# Antibody substitutions at the surface of a UPF0102 protein

The target was UPF0102 protein A2621_00360 from Alphaproteobacteria.

Target sequence: MKTDKSQRGTLSYKKGLWAEEWGALVLRLKGHRILEKRYKTPGGEIDLITETLDHIVFVEVKARATLSEAAYALTPKQKSRLHTAALYYLQRNPSVKKCRFDVLLVKPGSFPVHLKNILWNE

Starting antibody Fv, numbered sequentially along each chain: VH: EVQLQQSGVELVRAGSSVKMSCKASGYIFKNHVMNWVKQRPGQGLEWIGYNFAAIDSTTYNEKFKGKTTLTVDKSSNTAYMQLRSLTSEDSAVYFCARDFLENLDYYFDYWGQGTTLTVSS VL: DIQMTQIPSSLSASLGDRVSISCRASQDISKALNWYQQKPDGTIKLLIYFASSLQSGVPSRFSGSGSGTDYSLTISNLEQEDIATYFCQQGLSLPWTFGGGTKLEIK

All structures and binding effects here were computed, and only experiments could confirm them.

## CDR-H3 and the target helix

Trial 1 made heavy-chain T58I, D99S, F100Y and L101F. T58 grazed target E122, and D99 grazed target L87 and Q91. F100 lay against target Q91 and R92, while L101 touched target Y88 and hydrogen-bonded through its backbone to Q91 and R92. The set was predicted to favor binding and became the reference, the design against which new variants were compared.

Heavy-chain F101 spread across target P42, T84, L87 and Y88, keeping the bond to Q91. Y100 stayed on target Q91, while I58 and S99 made no lasting contact. Broader nonpolar packing may have helped, though no substitution was tested alone.

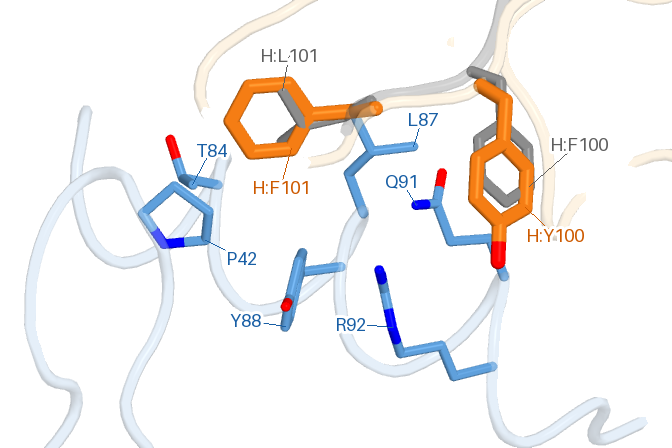
Heavy-chain L101F and F100Y near target P42, T84, L87, Y88, Q91 and R92, with old side chains gray, new ones orange and target residues blue. Throughout, dashed lines are the polar contacts of just the one model drawn; the discussion ignores those that don't recur across predictions.

Trial 2 made heavy-chain V33L and L104R, where the old residues touched target L87 and P42, respectively. The modelled complex was likely tighter than with the reference, and both were carried forward.

Each new residue kept the same partner. Heavy-chain F101 gained a backbone hydrogen bond to target R92, while heavy-chain K30 lost one to target V96. Leucine's extra reach may have improved the fit against L87, but the contacts offered no clear explanation.

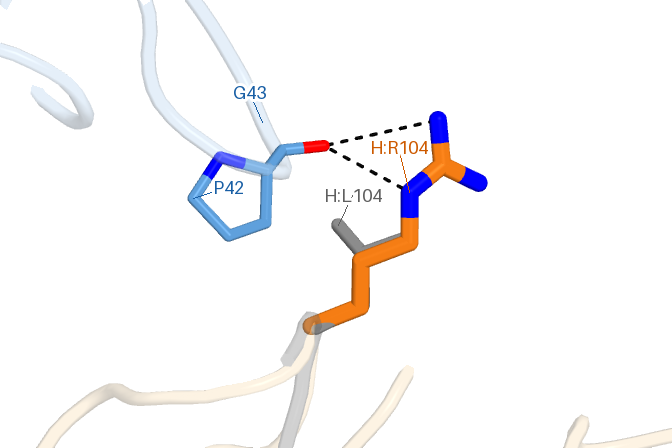
Heavy-chain L104R beside target P42 and G43.

## Contacts along the helix face

Trial 3 made heavy-chain N31R and Y50D. N31 rested on target L90 and hydrogen-bonded to the S95 backbone, while Y50 both touched and hydrogen-bonded to target H83. The variant was predicted to bind far less tightly than the reference.

No reliable bound arrangement emerged. Arginine may have been too long for the asparagine's site, and aspartate lacked tyrosine's reach and flat surface.

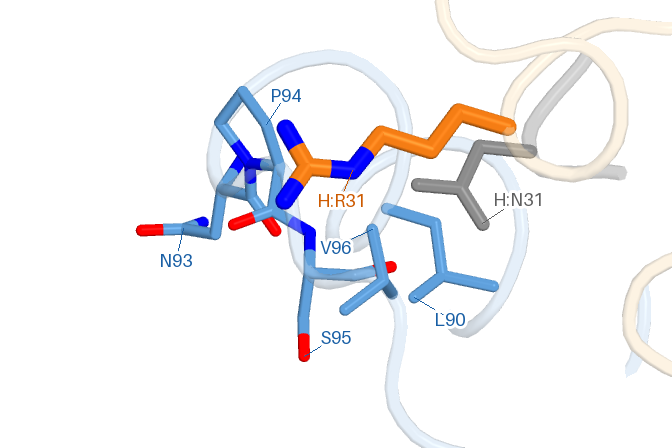
Heavy-chain N31R, overlaid on the reference pose, near target L90, P94, S95 and V96.

Trial 4 made heavy-chain L33Y, Y100D, R104Q and Y106I. L33 and Y106 both met target L87, Y100 met target Q91, and R104 met target P42. In the prediction, this set seemed strongly unfavorable to binding.

Its position on the target was uncertain. Enlarging one partner of L87 while shrinking another could have spoiled the fit there.

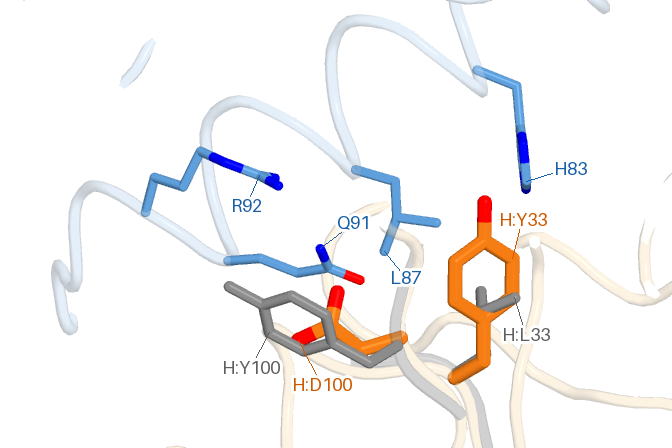
Heavy-chain L33Y and Y100D, overlaid on the reference pose, near target H83, L87, Q91 and R92.

Trial 5 made heavy-chain N31L, Y50G and T59S. N31 engaged target L90 and S95, Y50 engaged target H83, and T59 brushed target E122. The computed complex was likely much looser than with the reference.

Again, no placement was trustworthy. Leucine's side chain cannot hydrogen-bond, and glycine removed the ring beside H83, so either loss could have mattered.

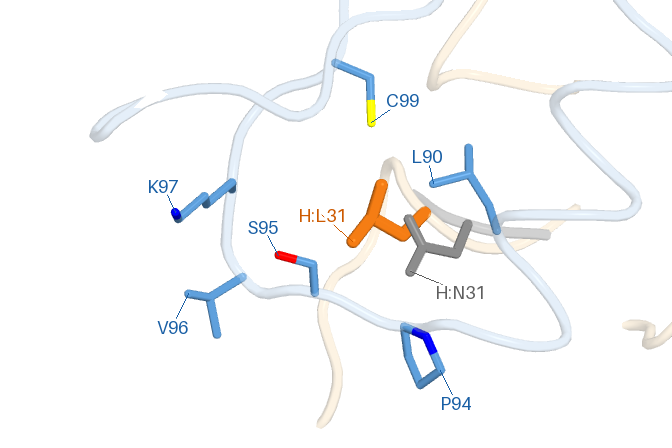
Heavy-chain N31L near target L90, S95, V96 and K97.

## The target loop and neighboring strand

Trial 6 made heavy-chain K30Q, D56M and I58Y. K30 touched target V96 and hydrogen-bonded to the S95 and K97 backbone. D56 and I58 only skimmed target W120 and E122, respectively. The variant was expected to bind about as well as the reference, which was kept.

Heavy-chain Q30 bonded to the backbone of target S95, V96 and K97, M56 grazed target N121, and Y58 had no steady partner. Hydrogen bonding at position 30 apparently did not require a positive charge.

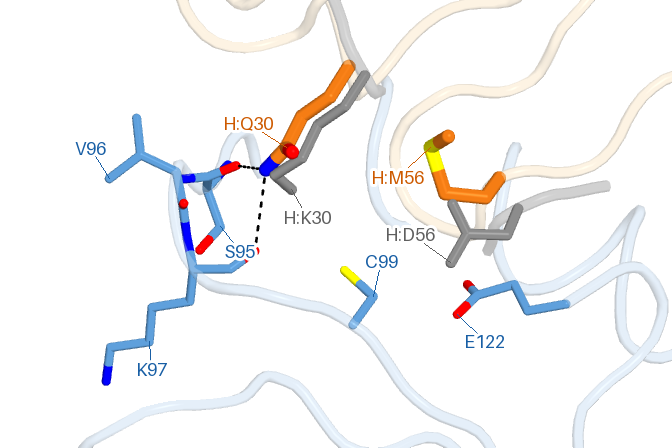
Heavy-chain K30Q and D56M near target S95, V96, K97 and E122.

Trial 7 made heavy-chain I28N, I55V and F101Y. I28 lay on target P94 and S95, and I55 on target H83, F101 and W120. Heavy-chain F101 covered target T84 and Y88, with backbone bonds to Q91 and R92. The set seemed inconsequential for predicted binding and was not adopted.

Heavy-chain N28 bonded to the target S95 backbone, and V55 touched target C99 and F101. Heavy-chain Y101 kept its packing and reached the target G43 backbone, but lost the R92 bond. Gains and losses may have cancelled.

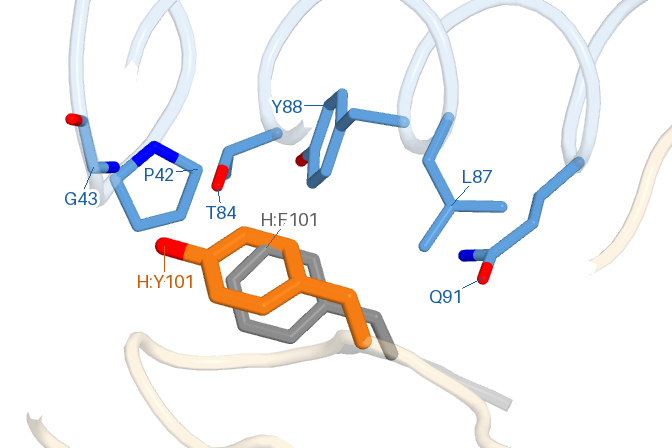
Heavy-chain F101Y near target G43, T84, Y88 and Q91.

Trial 8 made heavy-chain I55Q, S57L, Y100K and F101I. I55 sat against target H83, F101 and W120, and S57 hydrogen-bonded to that tryptophan. Y100 touched target Q91, and heavy-chain F101 covered target T84 and Y88. The predicted complex was likely far looser than with the reference.

Heavy-chain Q55 turned to target L90 and the S95, K97 and C99 backbone, while L57 met target C99 and W120. K100 scarcely reached target Q91, I101 moved onto target L87, and heavy-chain F52 left target H83. The new hydrogen bonds apparently could not replace the lost packing.

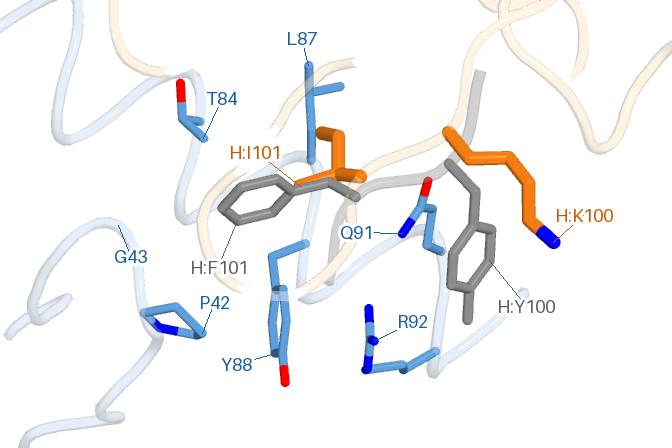
Heavy-chain F101I and Y100K near target T84, L87, Y88, Q91 and R92.

## The helix end and its flanks

Trial 9 made heavy-chain F101L, E102D and D105N. F101 still covered target T84 and Y88, E102 only brushed target R92, and D105 had no stable contact. The variant was predicted to bind more tightly than the reference and replaced it.

Heavy-chain D102 formed a salt bridge with target R92, perhaps because the shorter acid held its charge in a better position. The restored L101 touched target L87 and Y88 and kept both backbone bonds, suggesting that a ring was unnecessary there. N105 found no steady partner, and heavy-chain Y50 eased away from target H83.

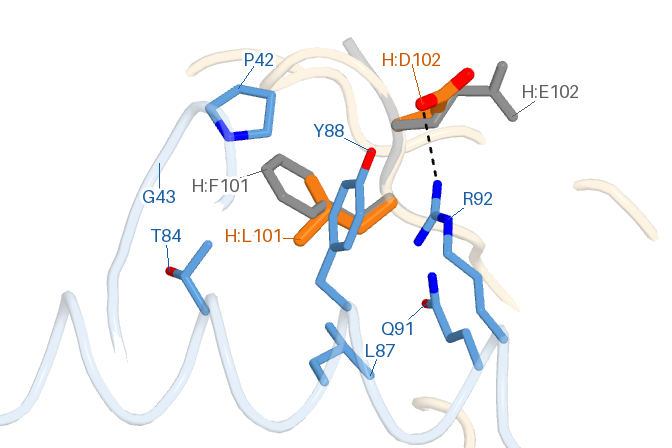
Heavy-chain F101L and E102D near target L87, Y88, Q91 and R92.

Trial 10 made heavy-chain K30G, I55V and Y100E. K30 engaged target V96 and K97, I55 touched target F101 and W120, and Y100 lay across target Q91 and R92. In the model, the set seemed unfavorable to binding.

Heavy-chain G30 lost the loop, V55 traded target W120 for C99, and E100 held only target Q91. Heavy-chain H32 also left target Q91, and L101 lost its bond to target R92, although new hydrogen bonds formed elsewhere. Since I55V had appeared in a neutral set, the other two substitutions were likelier causes.

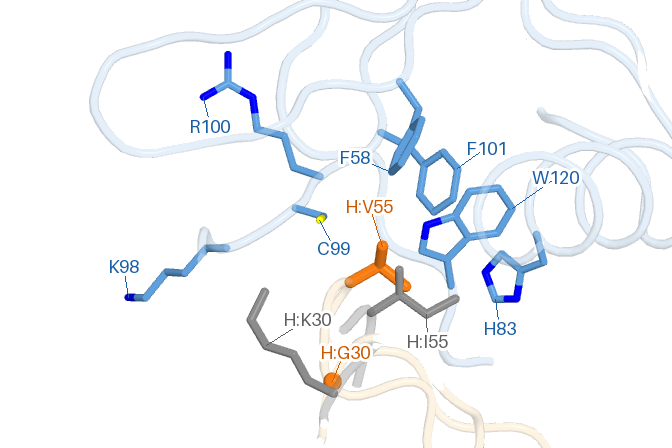
Heavy-chain I55V and K30G, with target H83, C99, F101 and W120.

## Around target L87 and H83

Trial 11 made heavy-chain L33Q and A54S. L33 rested on target L87, while A54 lightly touched target L90 and C99. The modelled complex was likely looser than with the reference.

Both kept their partners, but heavy-chain F52 exchanged target L90 for A86, and L101 picked up target P42. Placing polar groups beside leucines may have cost hydration without supplying hydrogen bonds in return.

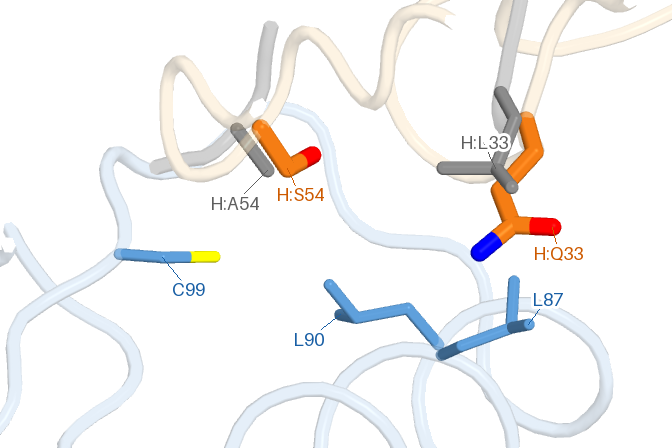
Heavy-chain L33Q and A54S near target L87, L90 and C99.

Trial 12 made heavy-chain L33P, S57K and I58T. L33 met target L87, S57 skimmed target H83 and W120, and I58 had no lasting contact. The variant was expected to bind less tightly than the reference.

Heavy-chain P33 still touched target L87, and T58 grazed target N121 and E122. K57 hydrogen-bonded to target H83, which heavy-chain F52 no longer contacted. Lysine may have displaced a more useful partner, or proline may have strained its loop.

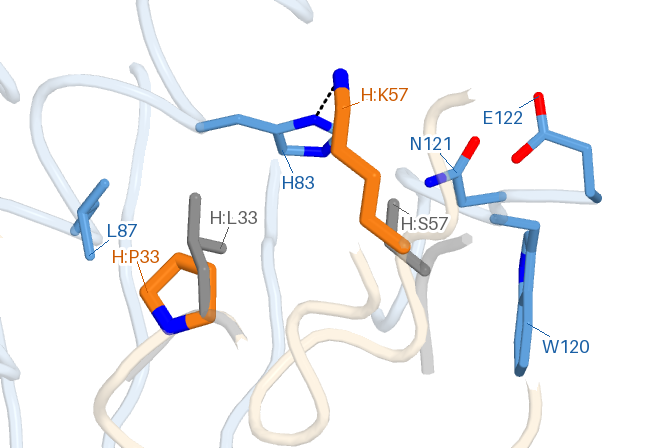
Heavy-chain S57K and L33P near target H83, L87 and W120.

Trial 13 made heavy-chain F52Y, A54S and Y106S. F52 spanned target H83, L87 and L90, A54 brushed target L90 and C99, and Y106 touched target L87. The set was computed to be strongly unfavorable to binding.

No dependable complex was obtained. Removing one ring from L87 while adding hydroxyls nearby plausibly disrupted this largely nonpolar patch.

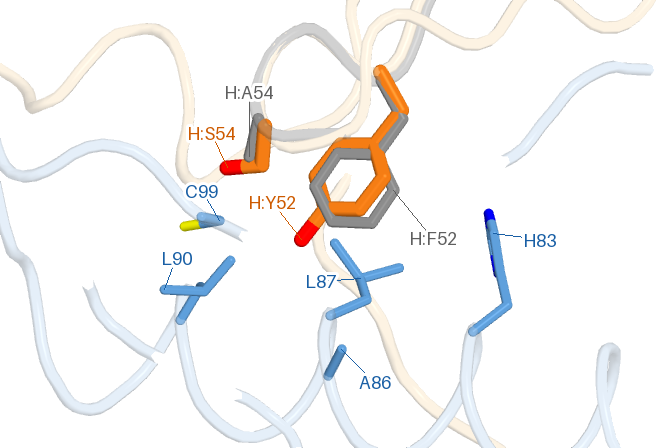
Heavy-chain F52Y and A54S, overlaid on the reference pose, near target H83, L87, L90 and C99.

Trial 14 made heavy-chain N31H, Y50L, F52D and Y100S. N31 engaged target L90 and S95, Y50 now only grazed target H83, F52 spanned the helix face, and Y100 covered target Q91 and R92. The predicted complex was likely much looser than with the reference.

The binding geometry was unresolved. Three aromatic rings had gone, and aspartate would be a poor partner for the target's leucines.

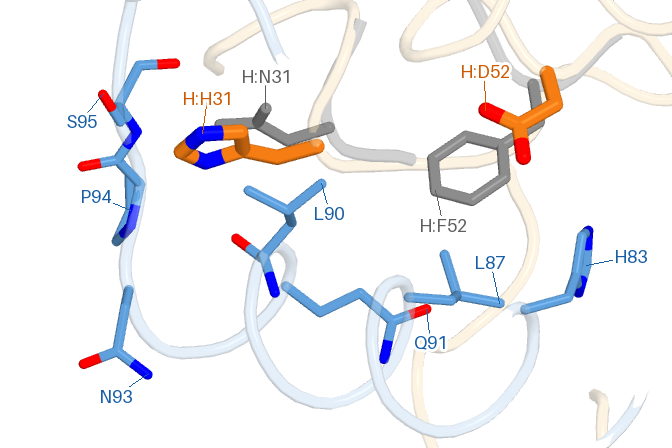
Heavy-chain N31H and F52D, overlaid on the reference pose, near target H83, L87, L90 and S95.

## CDR-H2 and the CDR-H3 tip

Trial 15 made heavy-chain S57Y, T59V, D102Y and R104F. S57 skimmed target H83 and W120, and T59 had no steady partner. D102 paired with target R92, while R104 lay on target P42 and G43. The variant was predicted to bind less tightly than the reference.

Heavy-chain Y57 met target H83 as F52 lost it, and V59 stayed uninvolved. Y102 only brushed target R92, and F104 kept just target P42. The missing salt bridge was a plausible cause.

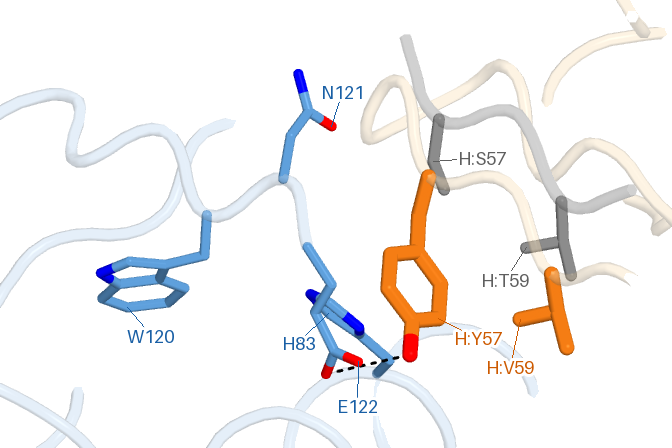
Heavy-chain S57Y and T59V near target H83, W120, N121 and E122.

Trial 16 made heavy-chain S57T, D102F, R104L and Y106R. The old residues respectively skimmed target H83 and W120, paired with R92, touched P42 and G43, and rested on L87. In the prediction, the set seemed highly unfavorable to binding.

The antibody could not be placed with confidence. Putting a charge beside L87 may have compounded the loss of the acid.

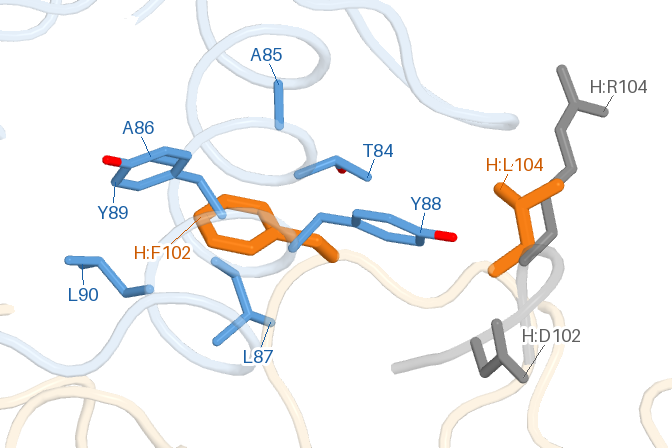
Heavy-chain D102F and R104L, overlaid on the reference pose, with target T84, L87, Y88 and L90.

Trial 17 made heavy-chain S57Y, I58T, D102Q and R104L. S57 and I58 had little or no target contact, while D102 held target R92 and R104 covered target P42 and G43. The computed complex was likely looser than with the reference.

Heavy-chain Y57 again reached target H83, T58 stayed clear, and L104 kept only target P42. Q102 merely grazed target Y88 and R92, suggesting that a neutral amide could not stand in for the acid, though the accompanying substitutions left this uncertain.

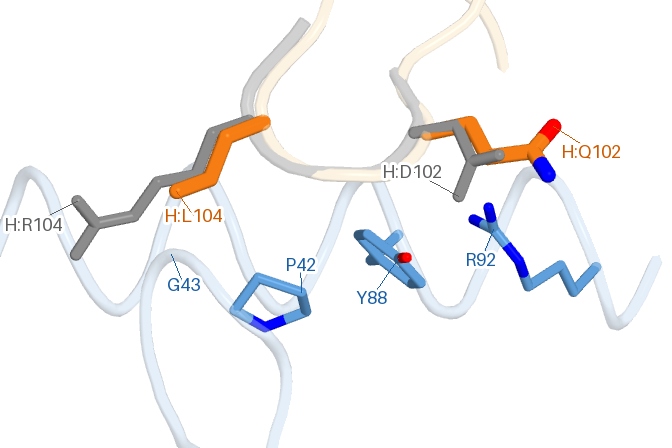
Heavy-chain R104L and D102Q near target P42, G43, Y88 and R92.

## The whole interface

The best design came from trial 9 and was predicted to bind far better than the start, with a confidently modelled interface. It carried heavy-chain V33L, T58I, D99S, F100Y, E102D, L104R and D105N, with the light-chain sequence unchanged.

Final sequence: VH: EVQLQQSGVELVRAGSSVKMSCKASGYIFKNHLMNWVKQRPGQGLEWIGYNFAAIDSITYNEKFKGKTTLTVDKSSNTAYMQLRSLTSEDSAVYFCARSYLDNRNYYFDYWGQGTTLTVSS VL: DIQMTQIPSSLSASLGDRVSISCRASQDISKALNWYQQKPDGTIKLLIYFASSLQSGVPSRFSGSGSGTDYSLTISNLEQEDIATYFCQQGLSLPWTFGGGTKLEIK

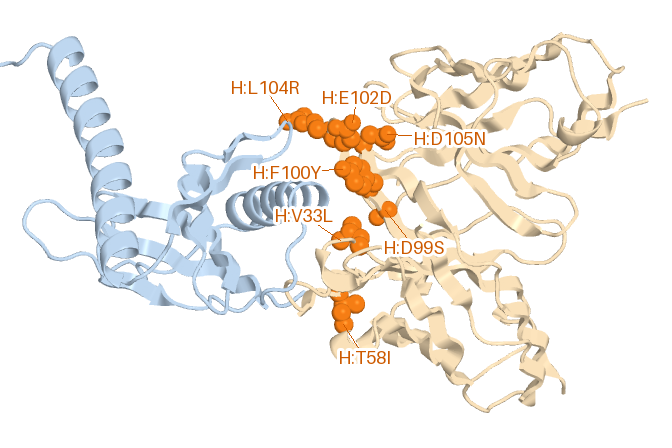
The final complex, with the target pale blue, the antibody pale orange and side chains differing from the start as orange spheres.

The predictions favored nonpolar or aromatic cover for the target helix from H83 to R92. Heavy-chain L33, F52, L101 and Y106 surrounded target L87, with H32 and Y100 on target Q91. Leucine or phenylalanine served at heavy-chain 101, whose backbone bonded to the helix end.

Around this core, they favored a short acid at heavy-chain 102 for target R92, arginine at 104 over target P42 and G43, and an aliphatic residue at 55 against target F101. Toward the target's S95 to K97 backbone, they favored asparagine at heavy-chain 31 and a hydrogen-bond donor at 30.

They disfavored polar or charged replacements around target L87, removal of the heavy-chain 102 acid, and bulky residues at 57. Every variant that replaced heavy-chain F52, Y106, or N31 together with Y50 lost a reliable pose. Those substitutions always came in groups, so the predictions favored preserving these residues without establishing which mattered most.